Student: The target is a bacterial methylated-DNA--protein-cysteine methyltransferase, with this sequence: MTTHSTHFDSPVGRLLALAANDAIIALHILGGKHPPVPAEPWLDSPRLPVFLQLRQELSEYFAGQRRRFELRLAPAGSDFQQAAWLALTRIPYGQTRSYGQQAAAIGRPAAVRAVAAANGRNPIAIVVPCHRVIAANGALTGYAGGLHNKAWLLRLEEGAA

The starting design is a 63-residue minibinder: RPLTFEEKLRAQRSFVYAGDPRGIQRLAKDMTVDQQEIFFRKVHESMQEADRDAENGGSPANQ

Predicted structure:
């Protein structure tokens, strides 16, 4: 299996994207926590069709013209992480949920800290919208890409009905 | 009349310092993907500059 890579710029920083088998497996804000670590060299592939689609959909998202992504995603993770990340994808653009609400949505209402940890390990920033989860009191408590980027993304989405 | 691409490259800085992502969104609306990459690089550079200004205690004039 070949892992493909590309980099491109965004308002929240330079992004590293990884893909395998025509699916996005990572979207990482450079300088953020938990960068992908190559087990073997990645093949630089800026014109791969899935990366062209990613760039187009992110372009539309940042321009306020897209609220939902239609990308194939294949994040690696435990069954618990996969459940937490799936719940993230169900949070609509312009809305937020608490960590407790996310935990309840996956049938694990007592697992609030574990859900927060899974969100911090989200391999696909923005497209899997962990920035949309905040503390019950409204505080922005963490974001692998930095709290300033989390606040910026939330403000970008604010006012969407 | 609509701003040119060059005018938009200059205009983004004030929206960044105002903390206004909606202004950035409006400027980017009709750009191609390639134009947006150039534009967003400038936006990010401005955001880093604004963050450095805030971290340096804001100059005494900002306190």
């Amino acid at each position: 299996m070949t892992t493909h890579s590309t980099h491109f710029d965004s308002p929240v920083g330079r992004l590293l994207a990884l893909a395998a088998n025509d699916a996005i497996i990572a979207l990482h804000i450079l300088g953020g926590k938990h960068p992908p670590v190559p087990a073997e060299p990645w093949l630089d592939s800026p014109r791969l069709p899935v990366f062209l689609q990613l760039r187009q959909e992110l372009s539309e998202y940042f321009a306020g013209q897209r609220r939902r992504f239609e990308l194939r995603l294949a994040p690696a993770g435990s069954d618990f992480q996969q459940a937490a990340w799936l719940a993230l994808t169900r949070i609509p653009y312009g809305q937020t949920r608490s960590y407790g609400q996310q935990a309840a949505a996956i049938g694990r209402p007592a697992a609030v800290r574990a859900v927060a940890a899974a969100n911090g390990r989200n391999p696909i920033a923005i497209v899997v919208p962990c920035h949309r989860v905040i503390a019950a009191n409204g505080a922005l408590t963490g974001y692998a890409g930095g709290l300033h980027n989390k606040a910026w993304l939330l403000r970008l989405e604010e006012g969407a009905a | 009349r609509p701003l040119t691409f060059e005018e938009k490259l200059r205009a983004q800085r004030s929206f960044v310092y105002a903390g206004d992502p909606r202004g950035i969104q409006r400027l980017a609306k009709d750009m191609t993907v390639d134009q947006q990459e150039i534009f967003f690089r400038k936006v990010h550079e401005s955001m880093q500059e604004a963050d450095r200004d805030a971290e340096n205690g804001g100059s005494p004039a900002n306190q």

Where do they meet?

Tutor: The binder's helix 2 lies against target residues Trp152, Arg155 and Leu156 and reaches Ala63 through Gln65. Its helix 3 covers the target's helical stretch from Arg55 to Phe62, and the strand and loop from Asp9 to Gly13. All the structures and outcomes here are computed predictions, untested by experiment.

Student: What does F40Y do to the starting design, our first reference?

Tutor: Binder Phe40, in helix 3, rests against the target's Ser10, Pro11 and Phe62. The variant ranks far worse. It has no reliable predicted placement, but that largely nonpolar patch may have no room for an added hydroxyl.

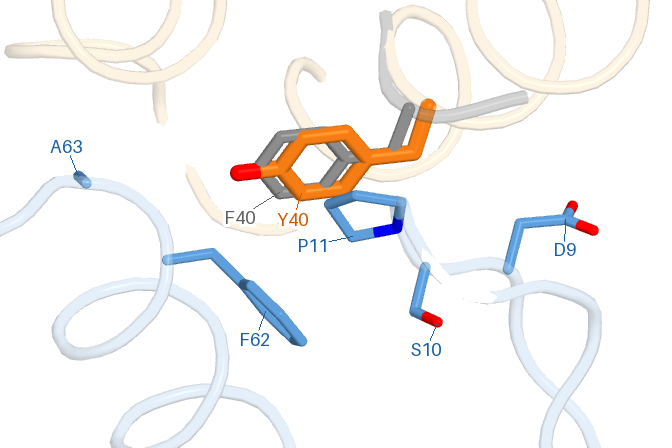
F40Y is shown with the old side chain gray, the new one orange, and target Asp9, Ser10, Pro11, Phe62 and Ala63 blue. Throughout, dashed lines are the polar contacts of just the one model drawn; the text goes by what most predictions agree on, which may be fewer bonds.

Student: And D20Q?

Tutor: Asp20, in a binder loop, only grazes target Arg155. Predicted binding is reduced. The variant's position is uncertain; perhaps the negative charge helps near that arginine even without close contact.

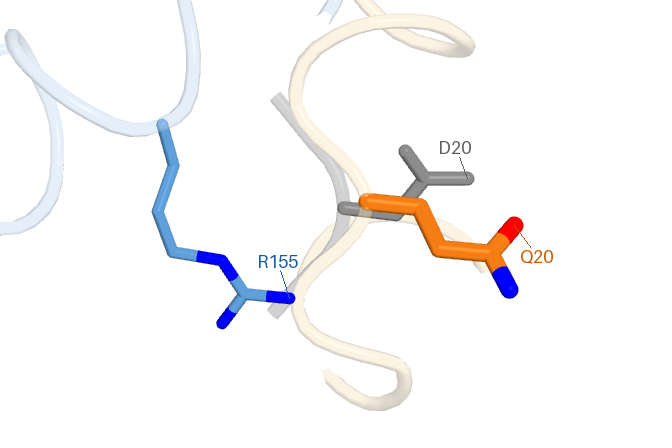
D20Q is shown beside target Arg155.

Student: What about K29R?

Tutor: Binder Lys29, in helix 2, hydrogen-bonds through its backbone to target Gln65. The variant comes out ahead in the prediction and becomes the reference. Arg29 merely brushes the target's Ala63 and Gln65, so the contacts don't explain the gain.

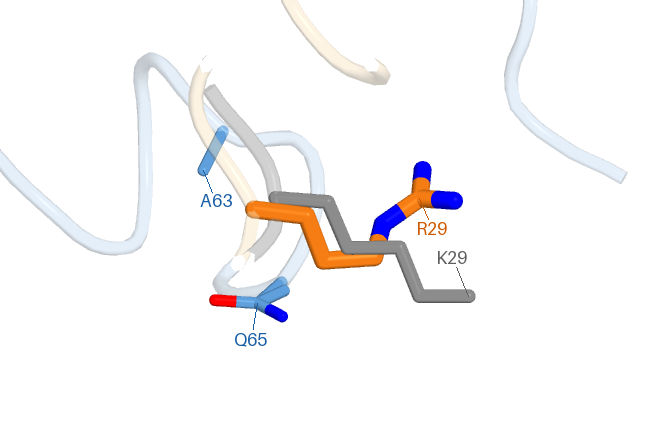
K29R appears with target Ala63 and Gln65.

Student: How does H44S fare?

Tutor: His44, in binder helix 3, lies along target Pro11, Val12 and Gly13, hydrogen-bonding to the backbones of Pro11 and Gly13. Serine ranks worse. It scarcely reaches target Ser10 and Gly13, and binder Glu37 loses contact with target Phe8. Serine is probably too small to cover this loop.

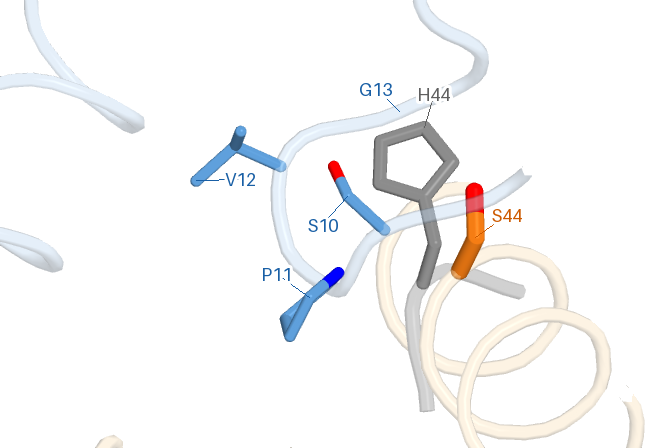
H44S is drawn against target Ser10 through Gly13.

Student: And H44M, replacing that same loop-bound histidine?

Tutor: It comes out behind in the prediction. Methionine touches target Asp9, Ser10, Gly13 and Arg14, without the hydrogen bonds or the Pro11 contact. Binder Val33 and Glu37 also lose their packing against target Arg55 and Phe8, respectively, so the cost may lie partly elsewhere.

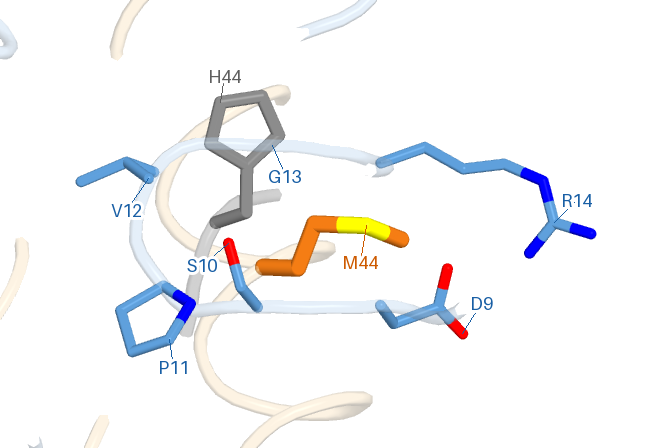
H44M is shown with target Asp9 through Arg14.

Student: What happens with R41N?

Tutor: Arg41, in binder helix 3, leans on target Asp9 and forms a salt bridge with it. Predicted binding is greatly reduced. No dependable arrangement emerges, plausibly because short, neutral asparagine cannot keep that charge pair.

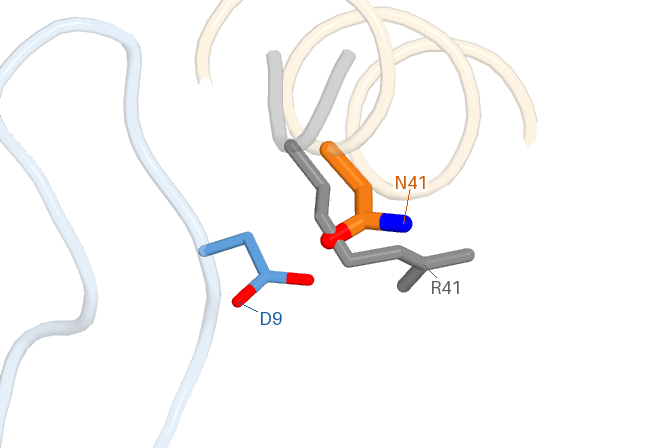
R41N appears beside target Asp9.

Student: And R41Q, opposite the same aspartate?

Tutor: This also ranks far worse, again with uncertain placement. Glutamine is longer than asparagine but equally uncharged, suggesting that arginine's charge, perhaps with its full reach, is what matters.

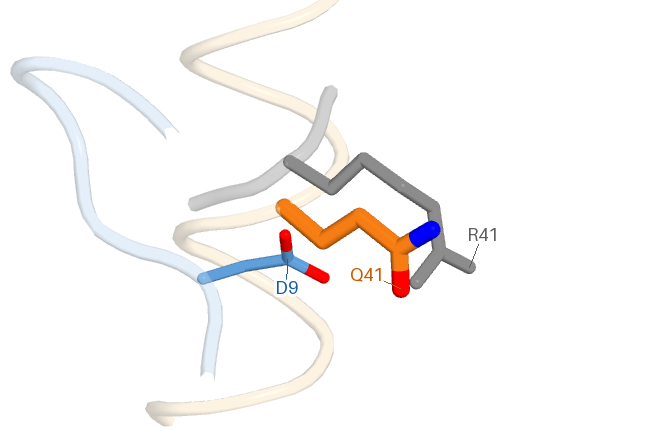
R41Q is drawn with target Asp9.

Student: What does Q36R do?

Tutor: Gln36, in binder helix 3, touches target Ser59 and hydrogen-bonds to it. Predicted binding is greatly improved, and the reference now carries K29R+Q36R. Arg36 keeps those interactions, adds a hydrogen bond to target Gln65 and rests on Ala63. Its length and several hydrogen-bond donors probably let it span these residues, and the target's nearby Glu60 may favor a positive charge.

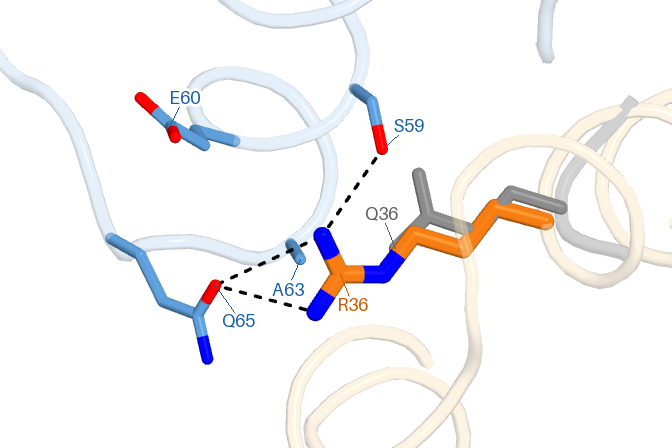
Q36R is shown among target Ser59, Glu60, Ala63 and Gln65.

Student: So Arg36 touches target Ser59, Ala63 and Gln65. What about R36E?

Tutor: That falls far behind in the prediction, with no trustworthy bound structure. Unlike glutamine or arginine, charged glutamate has no side-chain hydrogen-bond donor, and it may be repelled by target Glu60.

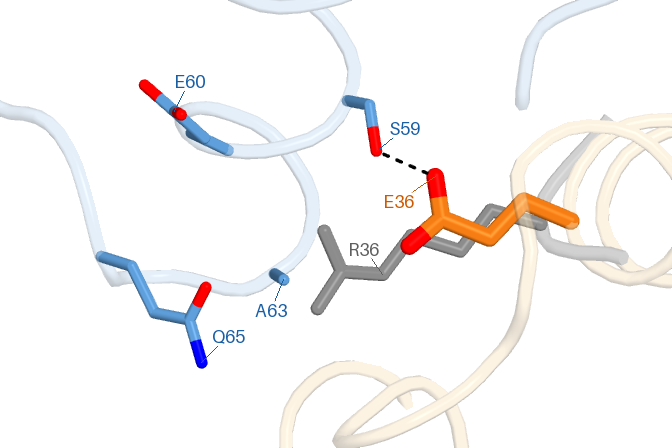
R36E appears with target Ser59, Glu60, Ala63 and Gln65.

Student: How does H44M do with Arg36 present?

Tutor: Binder His44 still lies along target Pro11 through Gly13 with its hydrogen bonds. This time predicted binding is essentially unchanged, and histidine stays. Methionine contacts target Asp9, Gly13 and Arg14. Elsewhere, binder Ala28 gains contact with target Ala63, and binder Asp51 with target His148, while the losses include binder Asp34's salt bridge to target Arg55. These shifts may offset each other, so methionine's effect seems to depend on its surroundings.

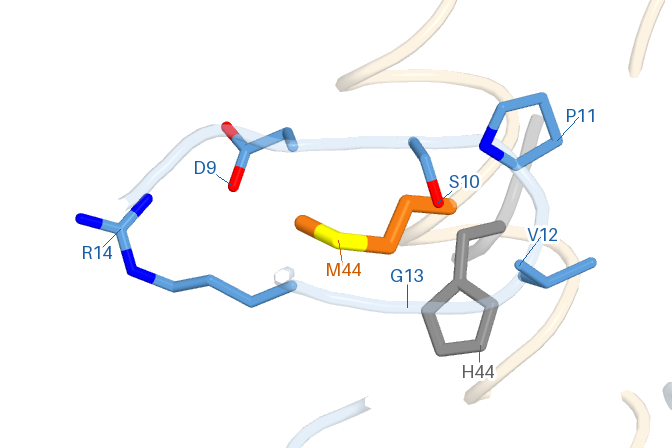
H44M is drawn alongside target Asp9 through Arg14.

Student: And G19D?

Tutor: Gly19, in a binder loop, makes only glancing contact with target Arg155. The variant ranks about level and is not kept. Asp19 sits against that arginine and forms a salt bridge, whose benefit may be cancelled by shedding water or losing glycine's backbone freedom.

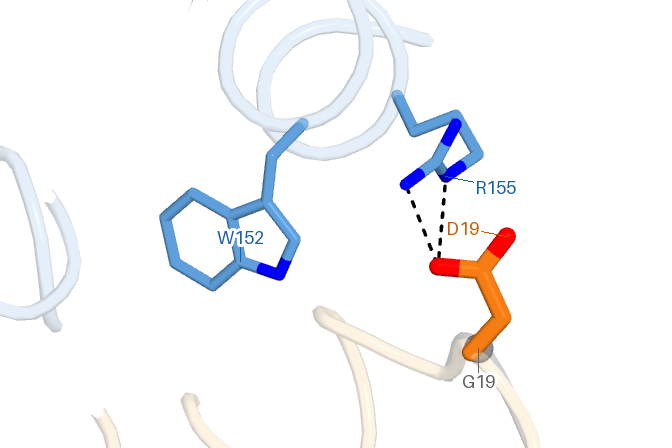
G19D is shown near target Trp152 and Arg155.

Student: What about P21I?

Tutor: In the current reference, Pro21 of binder helix 2 rests on target Arg155 and Leu156. Isoleucine ranks better and is carried forward. It also reaches target Trp152, and a larger hydrophobic side chain plausibly fills this patch more fully. Binder Gln25 shifts too, trading contact with target Gly64 and Leu156 for a hydrogen bond to the backbone of Phe62.

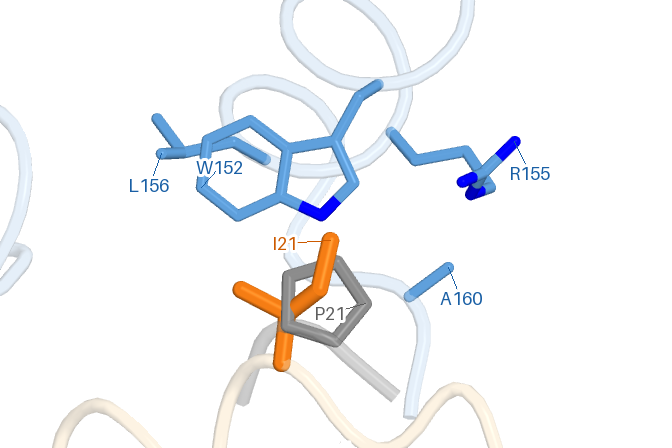
P21I appears with target Trp152, Arg155, Leu156 and Ala160.

Student: How does H44T compare?

Tutor: Binder His44 now touches target Pro11 and Gly13 and hydrogen-bonds to both backbones. With threonine, predicted binding is reduced. It bonds to the backbones of target Ser10 and Pro11 but loses the packing, which suggests that hydrogen bonds alone are not enough here.

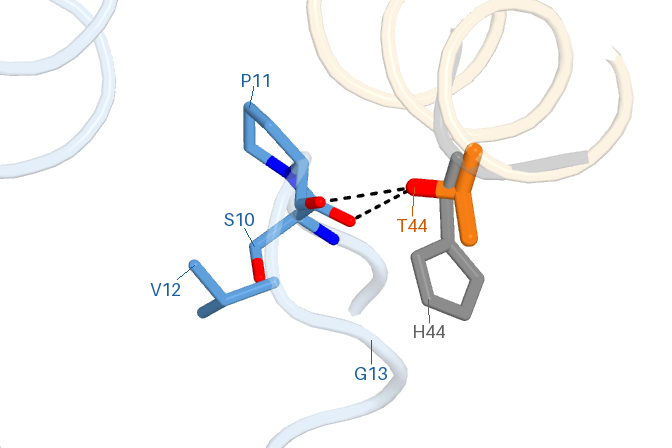
H44T is drawn beside target Ser10 through Gly13.

Student: And H44F, starting from those same histidine contacts?

Tutor: Predicted binding is about unchanged, so the reference keeps histidine. Phenylalanine covers target Pro11, Val12 and Gly13 without hydrogen bonds. Binder Met47 gains contact with target Pro11, while binder Arg22 loses target Gly159. A ring lying against this loop can apparently stand in for histidine.

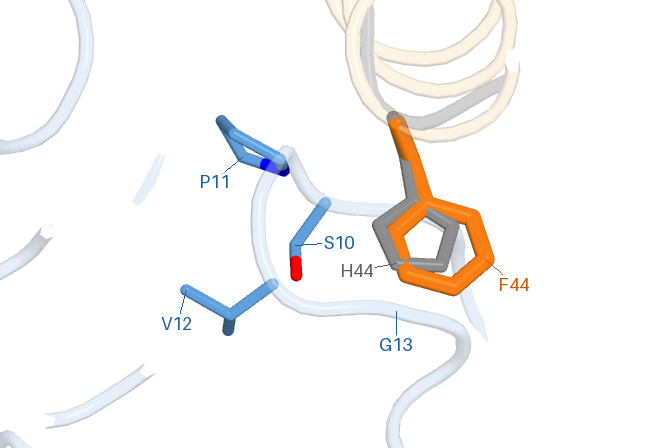
H44F is shown against target Ser10 through Gly13.

Student: What does I21Q do?

Tutor: Binder Ile21 sits against target Trp152, Arg155 and Leu156. The variant comes out behind in the prediction. Glutamine touches the same residues and even hydrogen-bonds to the Trp152 backbone, but binder Gln25 loses its bond to target Phe62. A polar amide probably suits this greasy surface less well.

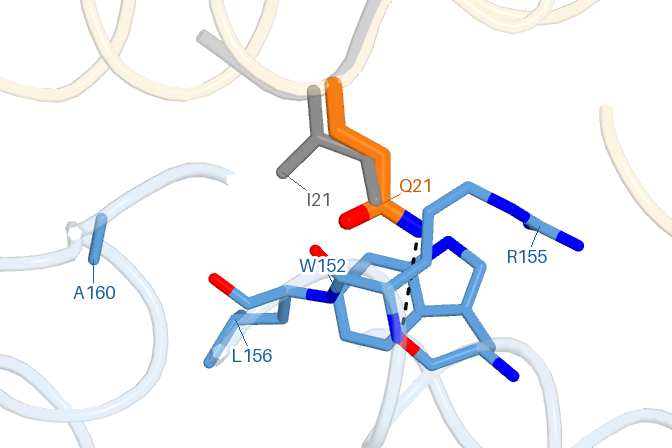
I21Q appears among target Trp152, Arg155, Leu156 and Ala160.

Student: And R22H?

Tutor: Arg22, in binder helix 2, touches target Gly159. The variant ranks about the same, and arginine stays. Histidine keeps that contact, hydrogen-bonds to the Gly159 backbone and reaches target Ala160. Contacts so near the target's chain end may be too mobile to add much.

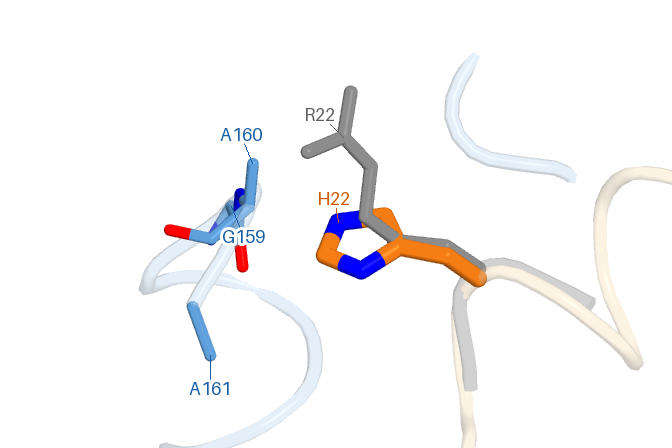
R22H is drawn with target Gly159, Ala160 and Ala161.

Student: Which design ranks best overall?

Tutor: The one with the mutations P21I+K29R+Q36R, which comes out far ahead of the start and has a confidently predicted interface. Its sequence is: RPLTFEEKLRAQRSFVYAGDIRGIQRLARDMTVDQREIFFRKVHESMQEADRDAENGGSPANQ

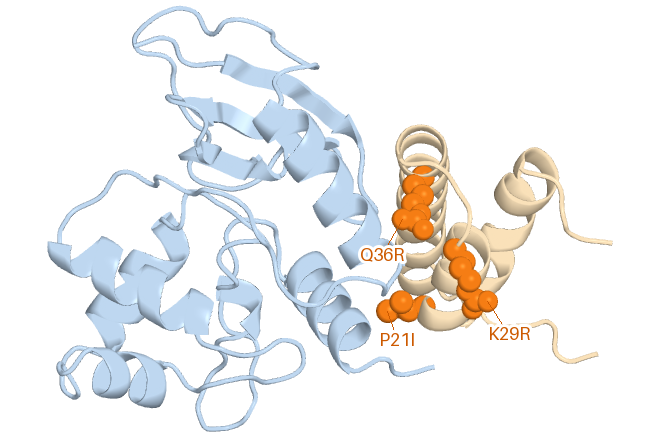
The final complex is shown with the target pale blue, the binder pale orange, and the side chains of P21I+K29R+Q36R as orange spheres.

Student: What does this target want from a binder?

Tutor: On binder helix 3, the predictions favor arginine at 36 to span target Ser59 and Gln65, phenylalanine at 40 against target Pro11 and Phe62, and arginine at 41 to pair with target Asp9. At 44 they favor a ring, histidine or phenylalanine, along the target's Pro11 loop; methionine keeps level in only one setting. On helix 2 they favor hydrophobic isoleucine at 21, facing target Trp152 and Leu156, and arginine over lysine at 29, for unclear reasons.

They argue against glutamate at binder position 36, tyrosine at 40, neutral amides at 41, small polar residues at 44, and glutamine at 20 or 21. Extra polar contacts from 19 or 22 leave predicted binding about where it is, so a new contact does not by itself make a better design.